Mutations in an antibody Fv modelled against the cold shock-like protein CspLA

The starting design was an antibody Fv directed at the cold shock-like protein CspLA from Gammaproteobacteria. All structures and binding effects described here came from computational prediction, with no laboratory testing.

Target sequence: MQTNIDTGFINAYNDFKGFGFIRRNKGKDVFFSIDDFNGEIKNIVIGLSITFEVVSKTKGPRAYNIRVTPEK

Starting design: VH: QVQLQQSGAEVMKPGASVKISCKGTGYDSALEIVEWVKQRPGHGLERIGEIKPDFDDINYNEKFRGKATFTADKSSKTAYMQLSSLTSEDSAVYYCARIYYLEPPEEYWGQGTSVTVSS VL: DVLMTQTPLSLPVSLGDQASISCRSSQSLLDTNGDNYLEWYLQKPGQSPKLLIYKASNRASGVPDRFSGSGSGTDFTLKISRVEAEDLGVYYCFQDLFRSGTFGGGTKLEIK

A model of the two together, with the target as the first chain:
């Protein structure tokens, strides 16, 4: 089975409910939960660049194993 | 059966504005998307756009930018669409649909709100 | 804007017939993860639309297995293996990949 790794940025985040959406250069926005982050992330902000695995769900893609995209 | 409650039919004059409401019960823990759809008599369905109330994230079909305005009141679980500068082309039935990101997803449609724009 | 073209516009059938409805999009609906974000709706006379198929081939809850969706990319098909009276109405395809989702023009399934 092929692992779908993709990148994008946090486009929307609801801090109270702990979920949001990731925008990609191409494709449907990807749903995420704070629980899907790999390791501790203390500052979820709009525009944060992230790398994640994409899993197909009923209404759309969901992110798994989310981590901050390394610069350089 | 469970359906969304939309506000009642409206008869309006050209140039006026109308605000349609869409009240649901909702799921507090689930992501909600509210879609708005237009259907003129004898025509098909036309998507106006959507709002994600949890984010105040709004996306309009370009054709309706400036025509439609979405708002939502999360405490009353009510979404609104305002149509401005009404013309006869705005005479239609307007639907709201609420989609909940559950597994499996749940999707509920309102009964429709008829808007008639007459001289 | 993604143009969604349905054929035929009207599909007269006898009860028990097979029916096939085509939907073509002006751009590919195939996402980077291999899913096609194409939905099918049925609107029966006097009723609100109801979701039948999502992601091109998955039946929504409570939808009979005589409904099946297929296709990928730009060409999609909805099939009804044995049309029943409750299946009559207008069928719409809907693309949900792009930020501004669009409906097809509709196909009316009606008795010959």
């Amino acid at each position: 089975m092929q692992t779908n790794i993709d990148t994008g940025f946090i486009n929307a985040y609801n801090d109270f409910k702990g979920f949001g959406f990731i925008r990609r250069n191409k494709g449907k926005d990807v749903f995420f939960s704070i629980d899907d982050f790999n390791g501790e992330i203390k500052n979820i902000v709009i525009g944060l660049s992230i790398t994640f695995e994409v899993v197909s769900k009923t209404k759309g893609p969901r992110a798994y194993n989310i981590r901050v995209t390394p610069e350089k | 059966q469970v359906q969304l409650q939309q506000s009642g039919a409206e008869v309006m004059k050209p140039g006026a504005s109308v605000k349609i409401s869409c009240k649901g019960t909702g799921y507090d823990s689930a992501l909600e998307i509210v879609e708005w759809v237009k259907q003129r008599p004898g025509h098909g369905l036309e998507r106006i756009g959507e709002i994600k109330p949890d984010f105040d994230d709004i996306n309009y079909n370009e054709k309706f930018r400036g025509k439609a305005t979405f708002t939502a009141d999360k405490s009353s679980k009510t979404a609104y669409m305002q149509l401005s500068s009404l013309t006869s082309e705005d005479s239609a039935v307007y639907y709201c649909a609420r989609i909940y990101y559950l597994e499996p997803p749940e999707e509920y449609w309102g009964q429709g709100t008829s808007v008639t724009v007459s001289s | 804007d993604v143009l969604m073209t349905q054929t035929p516009l009207s599909l007269p059938v006898s009860l028990g017939d097979q029916a096939s409805i085509s939907c073509r999009s002006s751009q590919s609906l195939l996402d980077t993860n291999g899913d096609n974000y194409l939905e099918w709706y049925l609107q029966k006379p006097g009723q609100s639309p109801k979701l039948l198929i999502y992601k091109a081939s998955n039946r929504a809850s409570g939808v009979p297995d005589r409904f099946s969706g297929s296709g990928s990319g730009t060409d999609f098909t909805l099939k009804i293996s044995r049309v029943e009276a409750e299946d009559l109405g207008v069928y719409y395809c809907f693309q949900d990949l792009f930020r501004s989702g669009t409906f097809g023009g509709g196909t009316k399934l009606e008795i010959k």

Residues are numbered sequentially along each chain, not by an antibody convention. Binder residues carry the prefix VH or VL, and all others belong to the target.

VH Leu31, Phe55 and Tyr101 lay against an aromatic patch formed by the strand residues Phe19, Phe21 and Phe31. VH Glu107 and VL Glu39 paired with Lys59, which projected from a target loop, while VL Asp31 and Asp96 paired with Arg24 and Lys28. Each mutant was compared with its parent, the best design up to that point.

1. VH I99D replaced a CDR-H3 isoleucine that rested against Lys59. Put simply, the mutant was predicted to hold the target about as tightly as before, and the parent was kept. The aspartate formed a salt bridge with Lys59, but VL Tyr54 and Lys55 no longer packed against Thr58, and like charges approached elsewhere. These costs may have cancelled the gain.

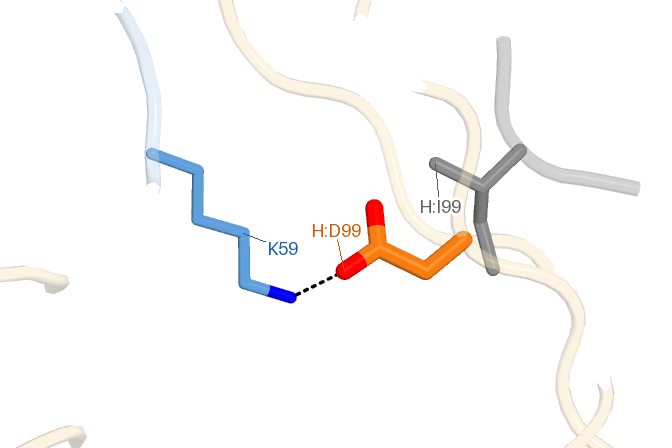
VH I99D beside Lys59, with the old side chain in gray, the new one in orange and target residues in blue. In every panel, a dashed line is a polar contact in that particular model; the discussion ignores those that don't recur across predictions.

2. VH L31Y, VL T32W and VL E39Q were made together. VH Leu31 had touched the aromatic patch, VL Thr32 had hydrogen-bonded to Arg24, and VL Glu39 had paired with Lys59. Following these mutations, the Fv was predicted to bind more weakly, and the parent stayed. The mutant could not be placed reliably on the target, so added bulk and lost charge remained only possible causes.

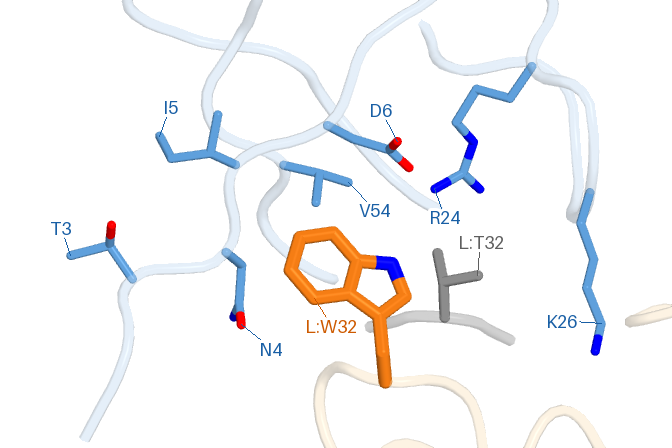
VL T32W with Thr3, Asn4, Ile5, Asp6, Arg24, Lys26 and Val54.

3. VL N33D altered a CDR-L1 asparagine lying against Val54. The modelled interface was plausibly more stable, and this mutant became the parent. The aspartate extended its contact along the strand to Val55 and Ser56, while VL Thr32 settled against Asn4 and Val54. No new salt bridge appeared, so the benefit probably came from closer seating of the loop.

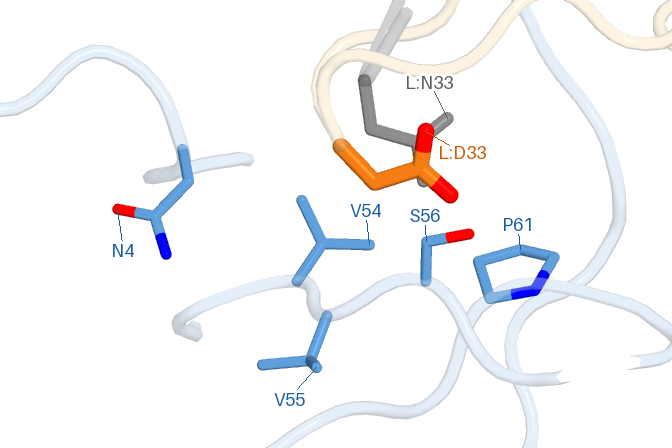
VL N33D with Asn4, Val54, Val55, Ser56 and Pro61.

4. VH I99N exchanged the isoleucine, which in this parent only grazed Lys59, for a neutral amide. The complex was computed to be more stable, and the mutation was carried forward. The asparagine also made little contact, but VH Leu102 gained packing against Phe31 as VH Pro105 lost it against Lys59. Since aspartate had brought no net gain, a subtle adjustment of CDR-H3 seemed a likelier cause than polarity alone.

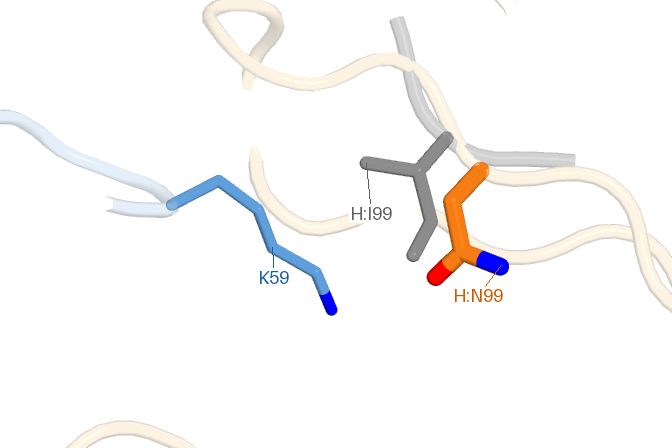
VH I99N beside Lys59.

5. VH E106D shortened a CDR-H3 glutamate that had no persistent contact with the target. The mutant was expected to stick much as before and was not adopted. The aspartate likewise found no partner, suggesting that side-chain length mattered little here.

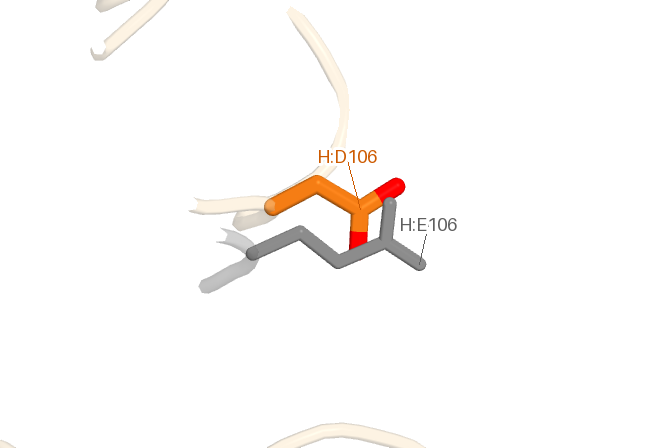
VH E106D, with no target residue near enough to be drawn.

6. VH L102R replaced the CDR-H3 leucine lying against Phe31. Following this mutation, predicted binding was weaker, and the leucine was retained. The arginine made no lasting contact, although VH Glu103 and VL Lys55 gained contacts with Thr58. A positive side chain was probably a poor substitute for a hydrocarbon one between an aromatic ring and a lysine-rich loop.

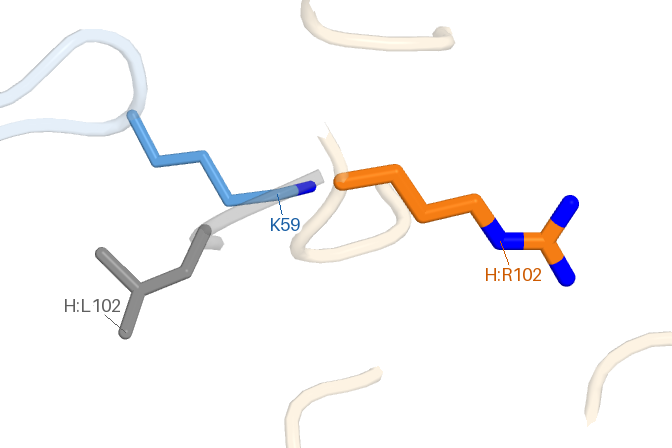
VH L102R near Lys59, with the old binder superimposed on the new pose.

7. VH K52F, VL T32S and VL R99D were combined. VH Lys52, in CDR-H2, had touched Phe21 and paired with Asp29; both it and VL Arg99, in CDR-L3, had lain near the like-charged Arg23. VL Thr32 had contacted Asn4, Asp6 and Val54. The modelled interface was far less stable, and the mutant was set aside. The phenylalanine kept only the Phe21 contact, the serine hydrogen-bonded to Asp6 and Arg24 but lost its packing, and the aspartate found no partner. The salt bridge from VH Asp57 to Arg23 also vanished. Disruption of this charge network plausibly contributed, though no single mutation could be blamed.

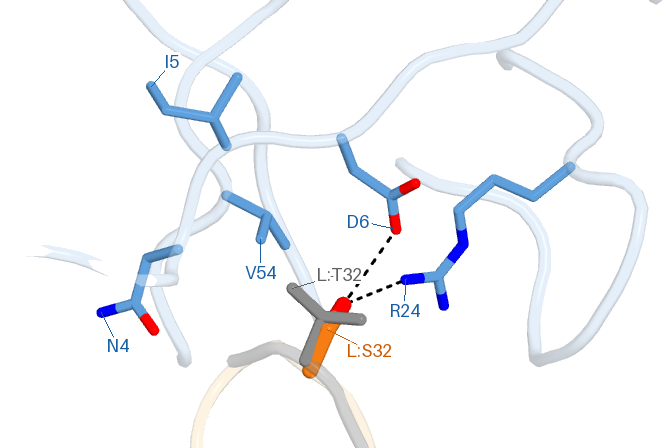
VL T32S with Asn4, Ile5, Asp6, Arg24 and Val54.

8. VH K52Y changed only the lysine that spanned Phe21 and Asp29. The complex was predicted to be less stable, so the parent was unchanged. Like phenylalanine, tyrosine touched Phe21 but could not form the Asp29 salt bridge, and VH Asp57 again parted from Arg23. An aromatic ring apparently could not make up for the missing charge.

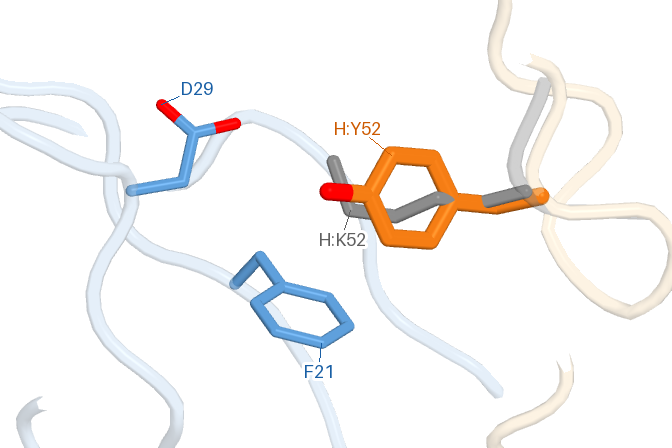
VH K52Y with Phe21 and Asp29.

9. VH A30S, VH Y100H and VL R99K came together. VH Ala30, in CDR-H1, had touched Lys17 and Phe19, VH Tyr100 had brushed Lys59, and VL Arg99 had rested on Arg23. Put simply, the mutant was predicted to stick more tightly, and it became the parent. The serine made no steady contact and the histidine very little, while the lysine, still near Arg23, took over the Asp29 salt bridge from VH Lys52. VH Asn99 and the backbone of VH Leu102 now hydrogen-bonded to Lys59, and VH Tyr101 reached Phe19. A better-seated CDR-H3 may have helped, but the individual contributions were unresolved.

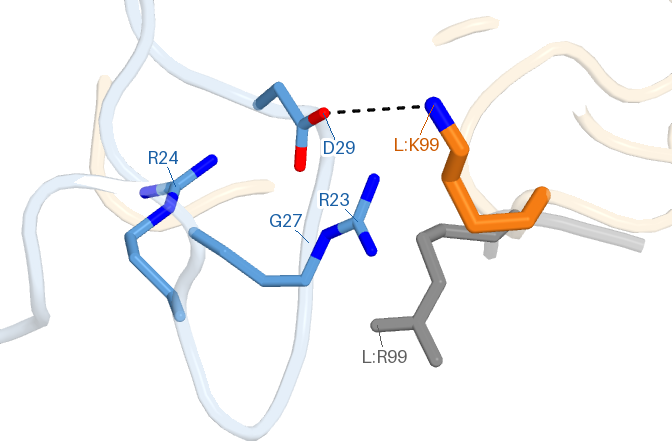
VL R99K with Arg23, Arg24, Gly27 and Asp29.

10. VH D57F, VH E103Y and VL L97V were introduced at once. VH Asp57 had sat near the like-charged Asp29, VH Glu103 had hydrogen-bonded to Thr58, and VL Leu97 had contacted Gly27 and the Lys28 backbone. Following these mutations, computed binding was much weaker, and none was kept. The phenylalanine packed against Asn11, Ala12 and Arg23, and the valine preserved the leucine's contacts. The tyrosine, however, lost Thr58 and only skimmed Lys59, while VH Leu102 lost Lys57, Lys59 and Arg62. The loosening of CDR-H3 may have outweighed the new packing.

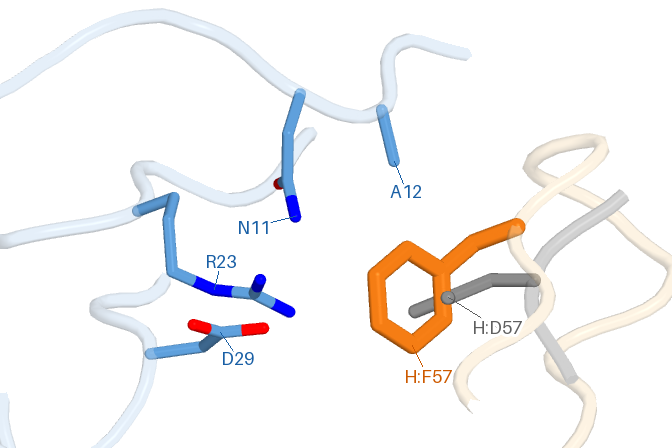
VH D57F with Asn11, Ala12, Arg23 and Asp29.

11. VH Y101V reduced the CDR-H3 residue that covered Phe19, Phe21 and Phe31. The predicted interface was plausibly less stable, and the tyrosine stayed. Valine did not reach Phe19, although VH Leu31 came into contact with it, and the salt bridge from VH Asp54 to Lys17 was lost. A broad ring probably suited this aromatic surface better than a short, branched side chain.

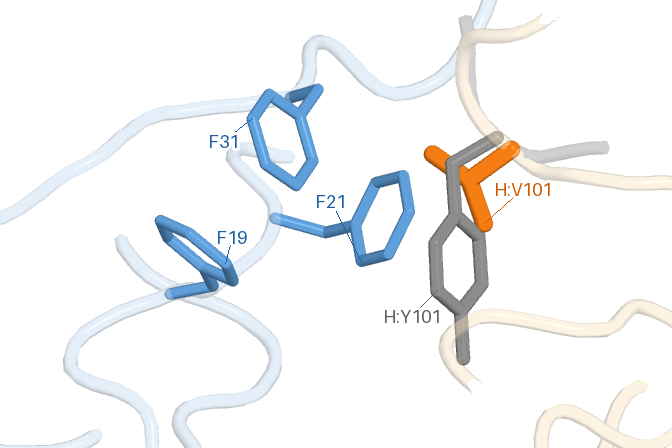
VH Y101V with Phe19, Phe21 and Phe31.

12. VL D35I replaced a CDR-L1 aspartate that hydrogen-bonded to Ser56. The resulting complex was computed to be less stable and was not taken further. Isoleucine touched Ser56 but could not accept a hydrogen bond, and VL Asp33 lost contact with Pro61. The serine hydroxyl appeared to favor a polar partner.

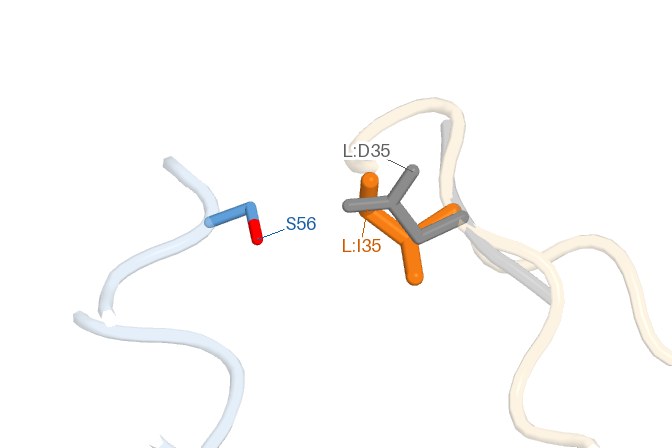
VL D35I beside Ser56.

13. VL D31G, T32D and D33S altered consecutive CDR-L1 residues. VL Asp31 had paired with Arg24, VL Thr32 had hydrogen-bonded to Asn4 and Asp6, and VL Asp33 had lain against Val54, Ser56 and Pro61. The mutant was expected to hold the target far less tightly, and the parent remained. The glycine lost contact and the serine made only glancing ones. The new aspartate took up the Arg24 salt bridge but faced the negative Asp6. Repulsion and poorer packing probably acted together.

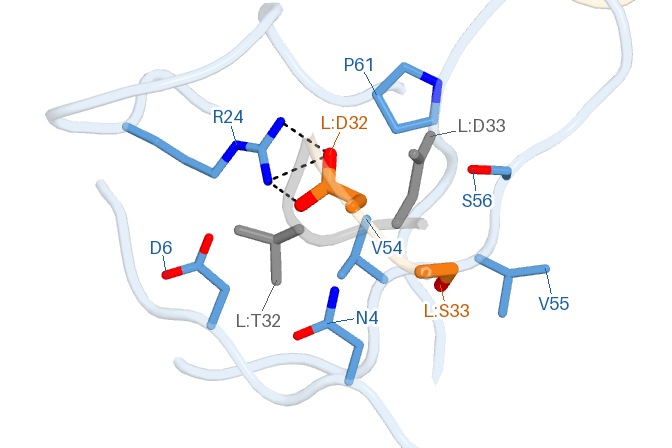
VL T32D and D33S with Asn4, Asp6, Arg24, Val54, Val55, Ser56 and Pro61.

14. VL K99G removed the side chain that paired with Asp29 beside Arg23. Following this mutation, the Fv was predicted to bind more weakly, so the lysine was kept. Glycine made no stable contact. VH Lys52 recovered the Asp29 salt bridge, but VH Asn99 lost its bond to Lys59 and VH Tyr101 left Phe19. The lysine may therefore have helped to orient the wider interface.

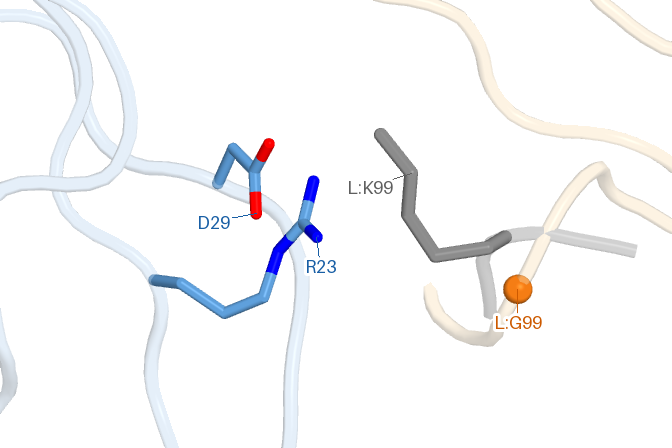
VL K99G with Arg23 and Asp29.

15. VL D96F replaced a CDR-L3 aspartate that held Lys28 through a salt bridge and a backbone hydrogen bond. The modelled interface was much less stable, and the mutation was discarded. Phenylalanine merely packed against Lys28, and VH Glu103 lost its bond to the Thr58 backbone. Nonpolar contact was apparently no replacement for pairing the lysine's charge.

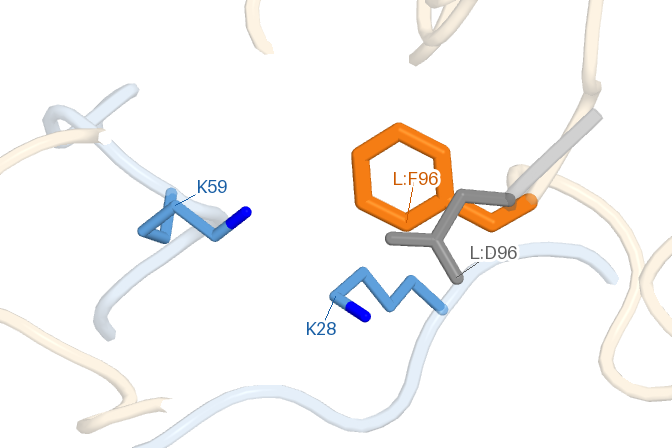
VL D96F with Lys28 and Lys59.

The best design was mutant 9, carrying VH A30S, I99N and Y100H with VL N33D and R99K. Its predicted binding was far better than that of the starting design, although confidence in the modelled interface was only moderate.

Final design: VH: QVQLQQSGAEVMKPGASVKISCKGTGYDSSLEIVEWVKQRPGHGLERIGEIKPDFDDINYNEKFRGKATFTADKSSKTAYMQLSSLTSEDSAVYYCARNHYLEPPEEYWGQGTSVTVSS VL: DVLMTQTPLSLPVSLGDQASISCRSSQSLLDTDGDNYLEWYLQKPGQSPKLLIYKASNRASGVPDRFSGSGSGTDFTLKISRVEAEDLGVYYCFQDLFKSGTFGGGTKLEIK

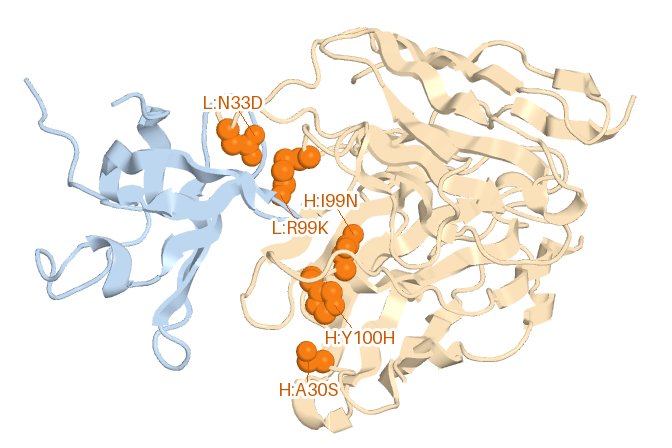
The final complex, with the target in pale blue, the binder in pale orange and side chains that differ from the start as orange spheres.

Overall, the predictions favored aromatic and nonpolar cover for Phe19, Phe21 and Phe31, supplied by VH Phe55, Tyr101 and Leu102. Around this patch they favored complementary charges: VL Asp96 for Lys28, VL Asp31 for Arg24, VH Asp54 for Lys17, VH Glu107 for Lys59 and a lysine for Asp29. Small polar residues suited the strand from Val54 to Ser56, notably VL Asp33 and Asp35, while VH Asn99 and Glu103 supplied hydrogen bonds to Lys59 and Thr58. Of these, VH Asp54, Phe55 and Glu107 were never varied, and VL Asp31 and VH Glu103 changed only in combinations.

The predictions disfavored shrinking VH Tyr101, putting arginine at VH 102, stripping the side chain from VL 99, and replacing VH Lys52, VL Asp35 or VL Asp96 with aromatic or nonpolar residues. An acid facing Asp6 was also suspect, and an added salt bridge did not by itself ensure a predicted gain.